Antibody Fv design against an ABM domain protein

The target is an ABM domain-containing protein from the Terrabacteria group, possibly a single domain of it. The site spans a few strands and the helices and loops around them, mixing hydrophobic and charged side chains.

Target sequence: MSVVKINAIHVPEGKGPELEQASRPVPTRWTPGFEGFQLLRPVKGDDRYFVVTTWATEEDYRNWRDGKAGEHHGGDRRPVATGADLLEFETVEF

Starting Fv: VH: EVQLVESGGGLVQPGGSLRLSCVASGLTIGPYAMSWVRQAPGKGLEWVSAISGYEDYTYYSDSVKGRFTISRDSSMNTLYLQMDSLRVEDTAVYFCARNNAQGLFIFLLLAFGLAYWGQGTLVTVSS VL: QSVVTQPPSVSAAPGQKVTISCSGGSFNIGGFSVSWYQQLPGTAPKLLIYDNNIRRSGIPDRFSGSKSGTSATLDITGLQTGDEADYYCGTADIFEGRGVFGGGTKLTVL

Here is the predicted structure of the unmutated complex.
């Protein structure tokens, strides 16, 4: 079961191309648990860009967030409240 | 035991050059974004430059773009700032700092946080 | 001036609470993580809070951060004389491709 983190960004009219150019990632296989990146341009229904990252586990995301990716981490970490513009999901597999 | 140590500051005339070094010990810099942050006497913090983990994408504030060059040598665990065409307004303490986040440009923006700082090196630009 | 603003100073007595604000826009605070730094006189800055509200290991729980919209706050409770310092918020700015800091807030403990 993968976890999905979405950062929703308001972009002023006409500035979308600058965000898109600045967001061109090089895929990194050095980040443990990282599964993918998407930048979603708004079309209809919402006017925000979505920066979407997918991680194998919540712990993999948190290790990256905390500057610990690629290190051995034991222990129990509770979910913490996140900022208003981070959306968090789990994938559903059938 | 974890340290970032800057060196290479000093007194220089306007138009001159200096190269700052930041040697890391007890932590690895290669996978992490690294930054130079400066503080003019009696002023606040100003972000100057950053270099991404891995691909070495470089970023500069408008005030130094074209004059300063950030680089690193991951095998020596050392970050550099080449400062050319120095101006009086470049006078500041220059800090080396390591970001929490690893990897590419977008991850730096999403996880910005300078967890490790050196003690700074003073650059004085004066005639 | 910085595109991210802070009050220039705040003050309170020992034991009291202060709130330091950090205001920006959609290109910085509105879409990206906020961090908070303490700078004691004559020293390098020290990271207190990252990812809006996560305390760095070793930081007491009387320091807390939060973010709403394009604004962030640092709350400090149980003020001690050793908390007297300059405090900075920091974040990314997408169009600069870099970090930006607020102008800083001087905390005086009276």
């Amino acid at each position: 079961m993968s976890v999905v983190k979405i950062n929703a960004i308001h972009v002023p009219e006409g500035k979308g191309p600058e965000l898109e150019q600045a967001s061109r990632p090089v895929p990194t296989r050095w980040t443990p648990g990282f599964e993918g990146f998407q930048l979603l341009r708004p079309v209809k229904g919402d006017d925000r860009y979505f920066v979407v990252t997918t991680w194998a586990t919540e712990e993999d995301y948190r290790n990256w967030r905390d500057g610990k990716a690629g290190e051995h981490h034991g222990g129990d970490r509770r979910p913490v409240a996140t900022g208003a513009d981070l959306l968090e999901f789990e994938t559903v597999e059938f | 035991e974890v340290q970032l140590v800057e060196s290479g500051g000093g007194l220089v005339q306007p138009g001159g050059s200096l190269r700052l070094s930041c040697v890391a010990s007890g932590l690895t810099i290669g996978p992490y974004a690294m930054s130079w942050v400066r503080q003019a006497p009696g002023k606040g913090l100003e972000w100057v430059s950053a270099i991404s983990g891995y691909e070495d994408y470089t970023y500069y504030s408008d005030s130094v773009k074209g004059r300063f060059t950030i680089s690193r040598d991951s095998s020596m665990n050392t970050l550099y700032l080449q400062m050319d065409s120095l101006r009086v307004e470049d006078t500041a303490v220059y800090f080396c700092a390591r970001n929490n986040a690893q990897g590419l440009f977008i991850f730096l923006l999403l996880a910005f946080g300078l967890a490790y700082w050196g003690q700074g090196t003073l650059v004085t630009v004066s005639s | 001036q910085s595109v991210v603003t802070q009050p220039p100073s705040v003050s309170a007595a020992p034991g009291q609470k202060v709130t330091i604000s950090c205001s920006g826009g959609s290109f910085n605070i509105g879409g990206f993580s906020v961090s908070w730094y303490q700078q004691l006189p004559g020293t390098a800055p020290k990271l207190l809070i990252y990812d809006n509200n996560i305390r760095r290991s070793g930081i007491p729980d009387r320091f807390s951060g939060s973010k709403s919209g394009t604004s962030a706050t640092l709350d400090i409770t149980g003020l001690q004389t050793g908390d007297e310092a300059d405090y900075y918020c920091g974040t990314a700015d997408i169009f600069e491709g870099r970090g930006v800091f607020g102008g800083g807030t001087k905390l005086t403990v009276l």

Numbering is sequential along each chain. Binder residues are marked heavy or light, and unmarked residues are the target's. Every structure and binding outcome here is computed, and none is measured.

Trial 1 makes heavy F107→L / light S26→V. The CDR-H3 phenylalanine lies against F34, T53 and W64, and the CDR-L1 serine against H10. In the model, the pair makes the binder stickier toward the target, and it becomes the running best. The leucine keeps only W64 and the valine grazes H10, but heavy I106 gains V51 and light I94 gains P12. A smaller side chain may let neighbors settle, though neither mutation is isolated.

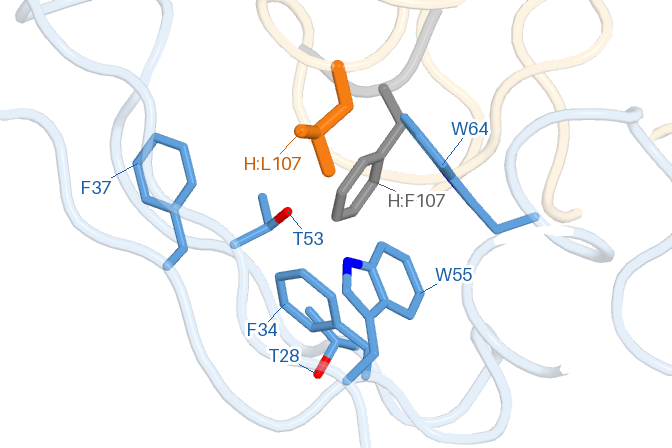
Heavy F107→L near F34, T53 and W64, with the old side chain gray, the new one orange and target residues blue. Throughout, dashed lines are the polar contacts of just the one model drawn; some don't hold up in repeat predictions, and the text doesn't count them.

Trial 2 makes light G31→N, where the CDR-L1 glycine only brushes I9 and D85. Relative to the running best, it is predicted to bind better, and it is carried forward. The asparagine rests against I9 and H10 and hydrogen bonds to the H10 backbone, apparently filling a gap with a polar group that has a partner.

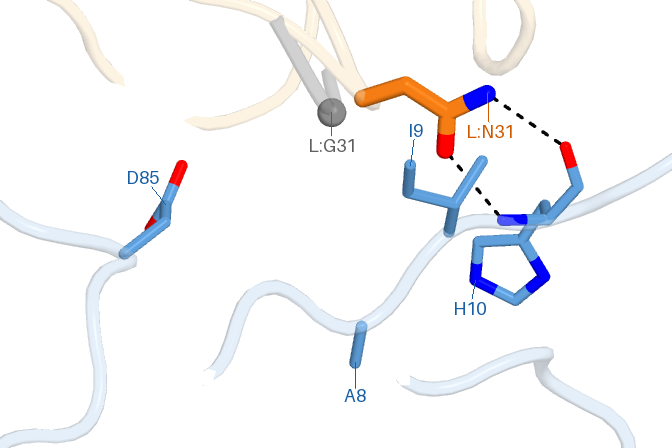
Light G31→N beside I9, H10 and D85.

Trial 3 makes heavy I106→E, replacing a CDR-H3 contact with F37 and V51. In silico, this should lower affinity. The pose shifts and the glutamate lies against A22 instead, probably because a carboxylate is costly to bury on those hydrophobic strand residues.

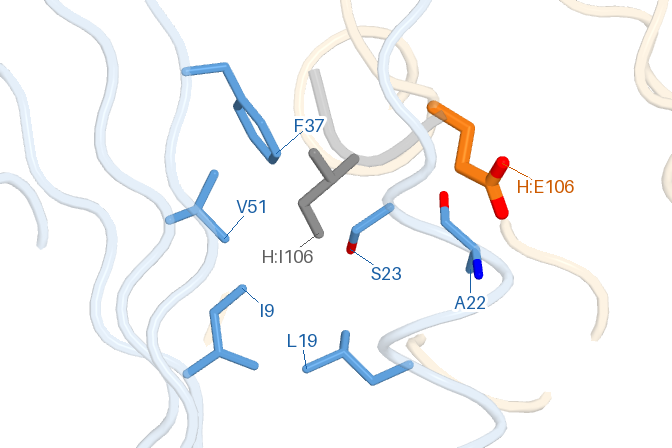
Heavy I106→E with A22, F37 and V51.

Trial 4 makes heavy Y54→G / heavy N100→R / light N31→G. The CDR-H2 tyrosine skims T28 and W30, the CDR-H3 asparagine bonds to the R65 backbone and touches G67, and light N31 holds I9 and H10. With these applied, contact with the target is expected to weaken. The arginine keeps the R65 bond, but both glycines make only faint contact. Undoing trial 2 plausibly explains part of the loss.

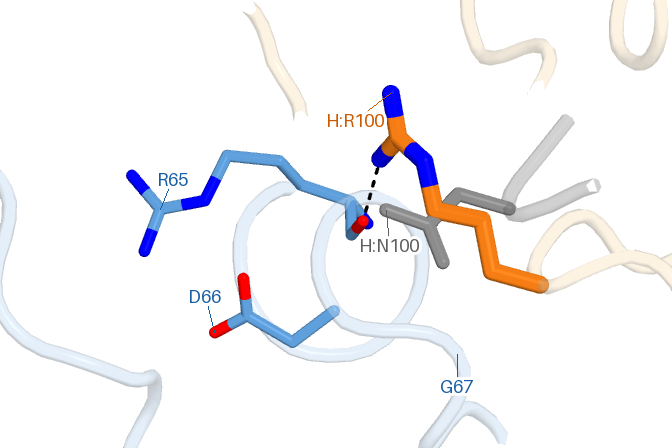
Heavy N100→R beside R65, D66 and G67.

Trial 5 makes heavy L104→M in CDR-H3, where leucine meets P25 and F37. With it, the predicted association seems to deteriorate. Methionine turns to W64, while heavy F105 takes up F37. Both side chains are hydrophobic, so leucine's branched shape may matter.

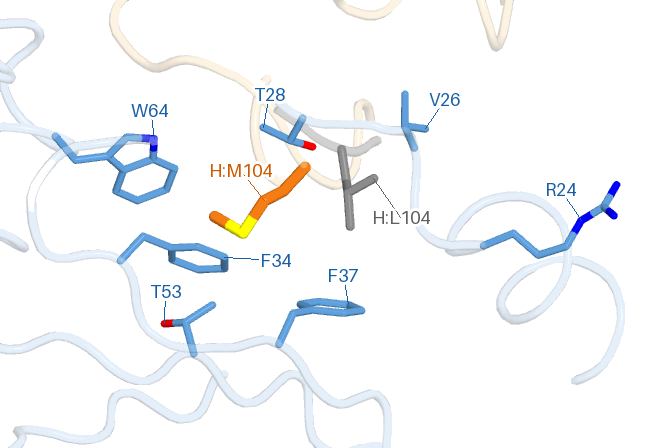
Heavy L104→M among V26, F37 and W64.

Trial 6 makes heavy Q102→E / heavy G103→Q in CDR-H3. The glutamine touches W64 and hydrogen bonds with T31, W64 and A69, while the glycine has no lasting contact. The pair leaves the modelled binder no more or less sticky, and is not kept. Glutamate retains only the T31 bond and the new glutamine finds no partner, suggesting that the lost bonds add little.

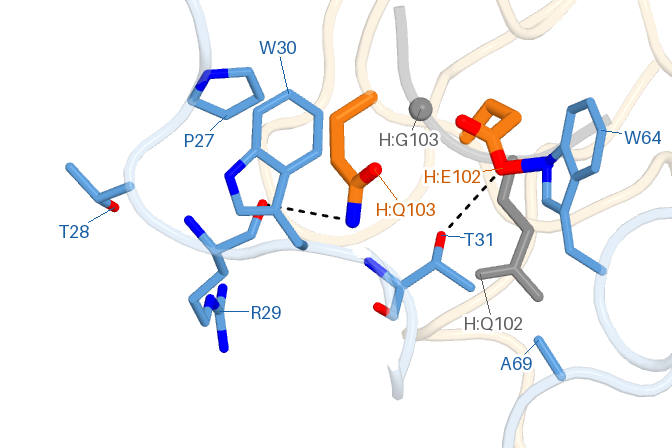
Heavy Q102→E / heavy G103→Q near T31, W64 and A69.

Trial 7 makes heavy N100→R / light Y50→K. The asparagine contacts R65 and G67, and the framework tyrosine lies against D66 and hydrogen bonds to it. The result is predicted to bind far worse than the running best. Both new residues form salt bridges with D66, but the pose shifts and the arginine sits close to R65. Crowded positive charge and the missing ring could each contribute.

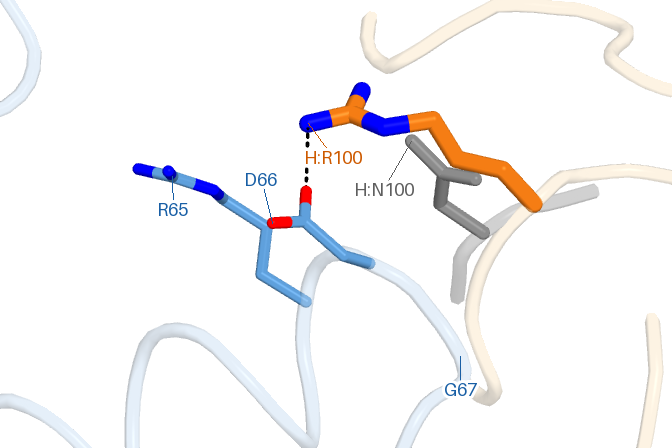
Heavy N100→R with R65, D66 and G67.

Trial 8 makes heavy Y54→I / heavy F105→R / heavy L110→I. The tyrosine skims T28 and W30. In CDR-H3, the phenylalanine touches A22, and the leucine N7 and V51. In silico, affinity should fall sharply. No reliable pose emerges, so contacts cannot explain the result, although a charge in this hydrophobic loop is one suspect.

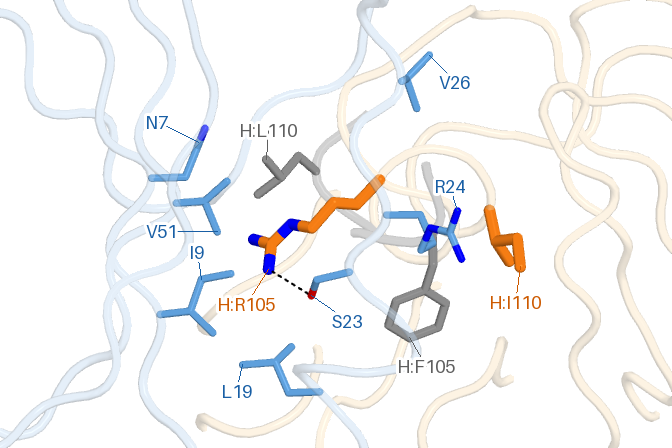
Heavy F105→R / heavy L110→I near N7, S23 and V51.

Trial 9 makes heavy N100→L / heavy Q102→E / light G97→R. The asparagine contacts R65 and G67, the glutamine T31, W64 and A69, and the CDR-L3 glycine nothing steadily. With these applied, contact with the target is expected to strengthen, and this becomes the running best. Leucine covers D66 and G67, glutamate keeps the bond from its own backbone to W64, and arginine just reaches E18. Heavy A101 also gains W64. Closer nonpolar contact may outweigh the lost hydrogen bonds, but the credit cannot be divided.

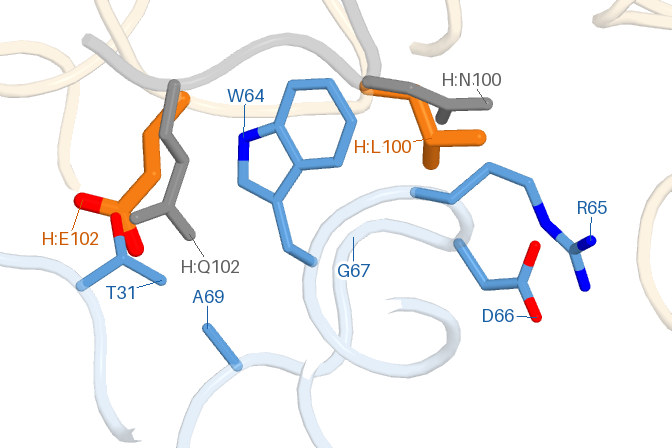
Heavy Q102→E / heavy N100→L around T31, W64, D66 and G67.

Trial 10 makes light V26→T, at a valine resting against H10. The predicted association seems to hold, and valine stays. Threonine is similar in shape and keeps the contact, so a hydroxyl appears to be tolerated here.

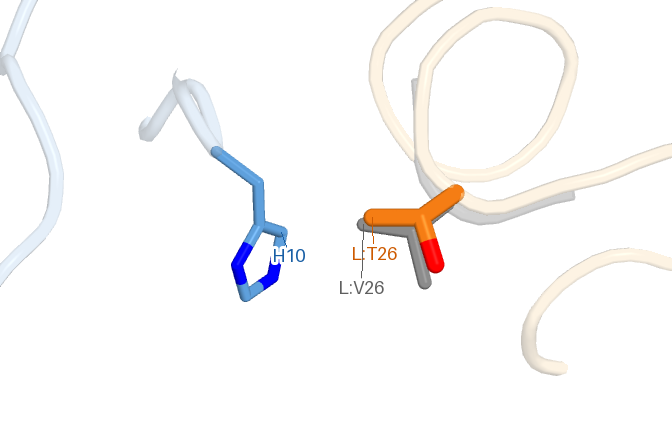
Light V26→T beside H10.

Trial 11 makes heavy L100→N / heavy E102→Q / light N31→S. The leucine covers D66 and G67, the glutamate's backbone bonds to W64, and the asparagine holds I9 and H10. The modelled binder becomes less sticky. The pose shifts, and serine keeps I9 and the H10 backbone bond but no longer lies against H10. Heavy A101 also loses W64. Either the two reversions or the shorter serine could be responsible.

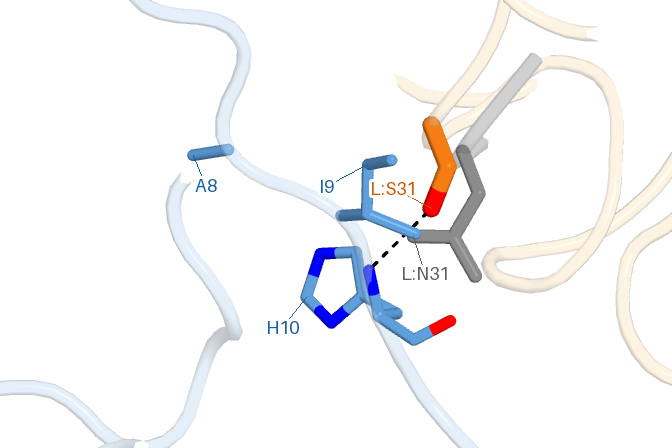
Light N31→S beside A8, I9 and H10.

Trial 12 makes heavy E55→I / light I54→P. The CDR-H2 glutamate touches V26 and the CDR-L2 isoleucine R65. Relative to the running best, this is predicted to bind much worse. The new isoleucine keeps V26, but proline scarcely reaches R65, and in the shifted pose heavy I106 loses S23 and F37. Proline may distort its loop, though its effect is not isolated.

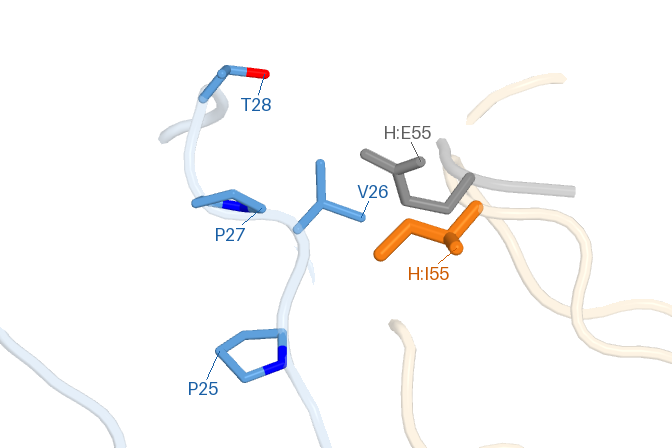
Heavy E55→I near P25, V26 and P27.

Trial 13 makes light Y50→A, removing the ring and hydroxyl that meet D66. In silico, this should lower affinity greatly. Alanine makes no lasting contact, the pose shifts, and heavy I106 again leaves S23 and F37. Together with trial 7, this suggests the tyrosine helps position the whole Fv.

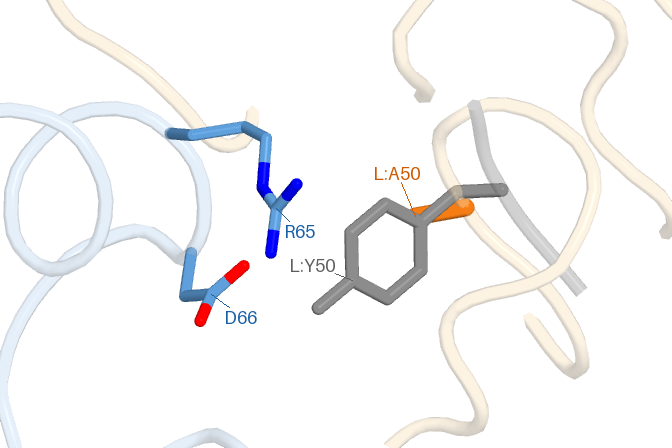
Light Y50→A opposite R65 and D66.

Trial 14 makes heavy Y59→L / heavy L100→D / light I54→L. The CDR-H2 tyrosine brushes A22, the leucine covers D66 and G67, and the isoleucine meets R65. With these applied, contact is expected to weaken severely. The Fv docks differently, with aspartate grazing R77, R78 and P79 and neither new leucine engaged. Repulsion from D66 in the former pose is a plausible cause.

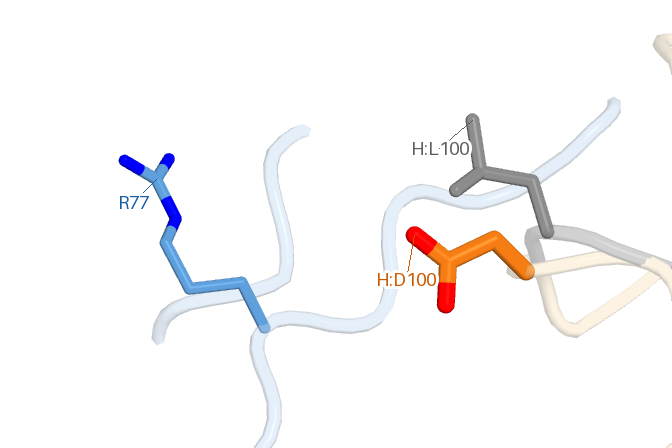
Heavy L100→D near R77, with the old binder laid onto the new pose.

Trial 15 makes heavy L104→Q, where leucine now rests against V26. The predicted association seems to deteriorate greatly. Glutamine moves onto F37 as the pose shifts, heavy I106 loses that residue, and heavy L107 loses W64. As with methionine, an unbranched chain seems to fit poorly, and polarity probably adds to the cost.

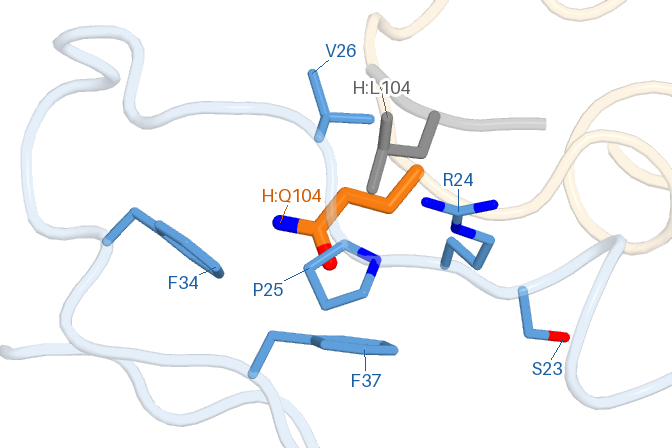
Heavy L104→Q among S23, V26 and F37.

The best design overall comes from trial 9 and carries heavy N100→L / Q102→E / F107→L and light S26→V / G31→N / G97→R. It is predicted to bind far better than the start, with moderate confidence in its interface.

Final Fv: VH: EVQLVESGGGLVQPGGSLRLSCVASGLTIGPYAMSWVRQAPGKGLEWVSAISGYEDYTYYSDSVKGRFTISRDSSMNTLYLQMDSLRVEDTAVYFCARNLAEGLFILLLLAFGLAYWGQGTLVTVSS VL: QSVVTQPPSVSAAPGQKVTISCSGGVFNIGNFSVSWYQQLPGTAPKLLIYDNNIRRSGIPDRFSGSKSGTSATLDITGLQTGDEADYYCGTADIFERRGVFGGGTKLTVL

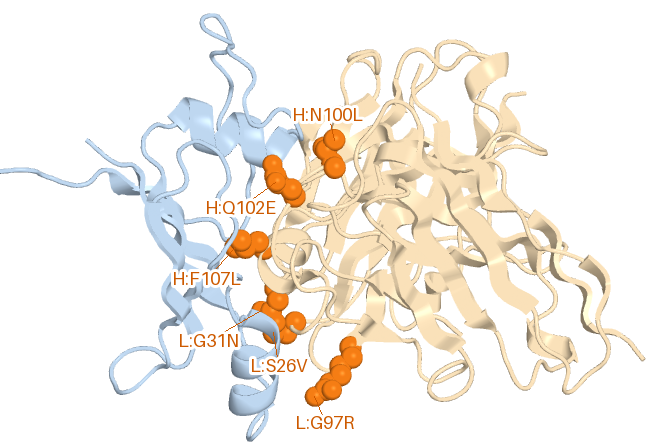
The final complex, with the target pale blue, the binder pale orange and side chains that differ from the start as orange spheres.

The predictions favor a hydrophobic CDR-H3 spread across V26, F37, V51 and W64. Single mutations support leucine at heavy 104 and isoleucine at heavy 106, while the leucines at heavy 100, 107 and 110 rest on evidence from combined mutations. The predictions also favor tyrosine at light 50 against D66, and asparagine at light 31 against I9 and the H10 backbone. Light F27, F32, I94 and F95 cover the surface from I9 to A22 but are untested. Light 26 accepts valine or threonine, and heavy 102 appears to accept glutamine or glutamate.

The predictions disfavor glutamate at heavy 106, methionine or glutamine at heavy 104, and alanine at light 50. Designs with a charge at heavy 100, heavy 105 or light 50, or a change at light I54, also fare worse, though always alongside other mutations. A new salt bridge to D66 is not enough on its own to improve predicted binding.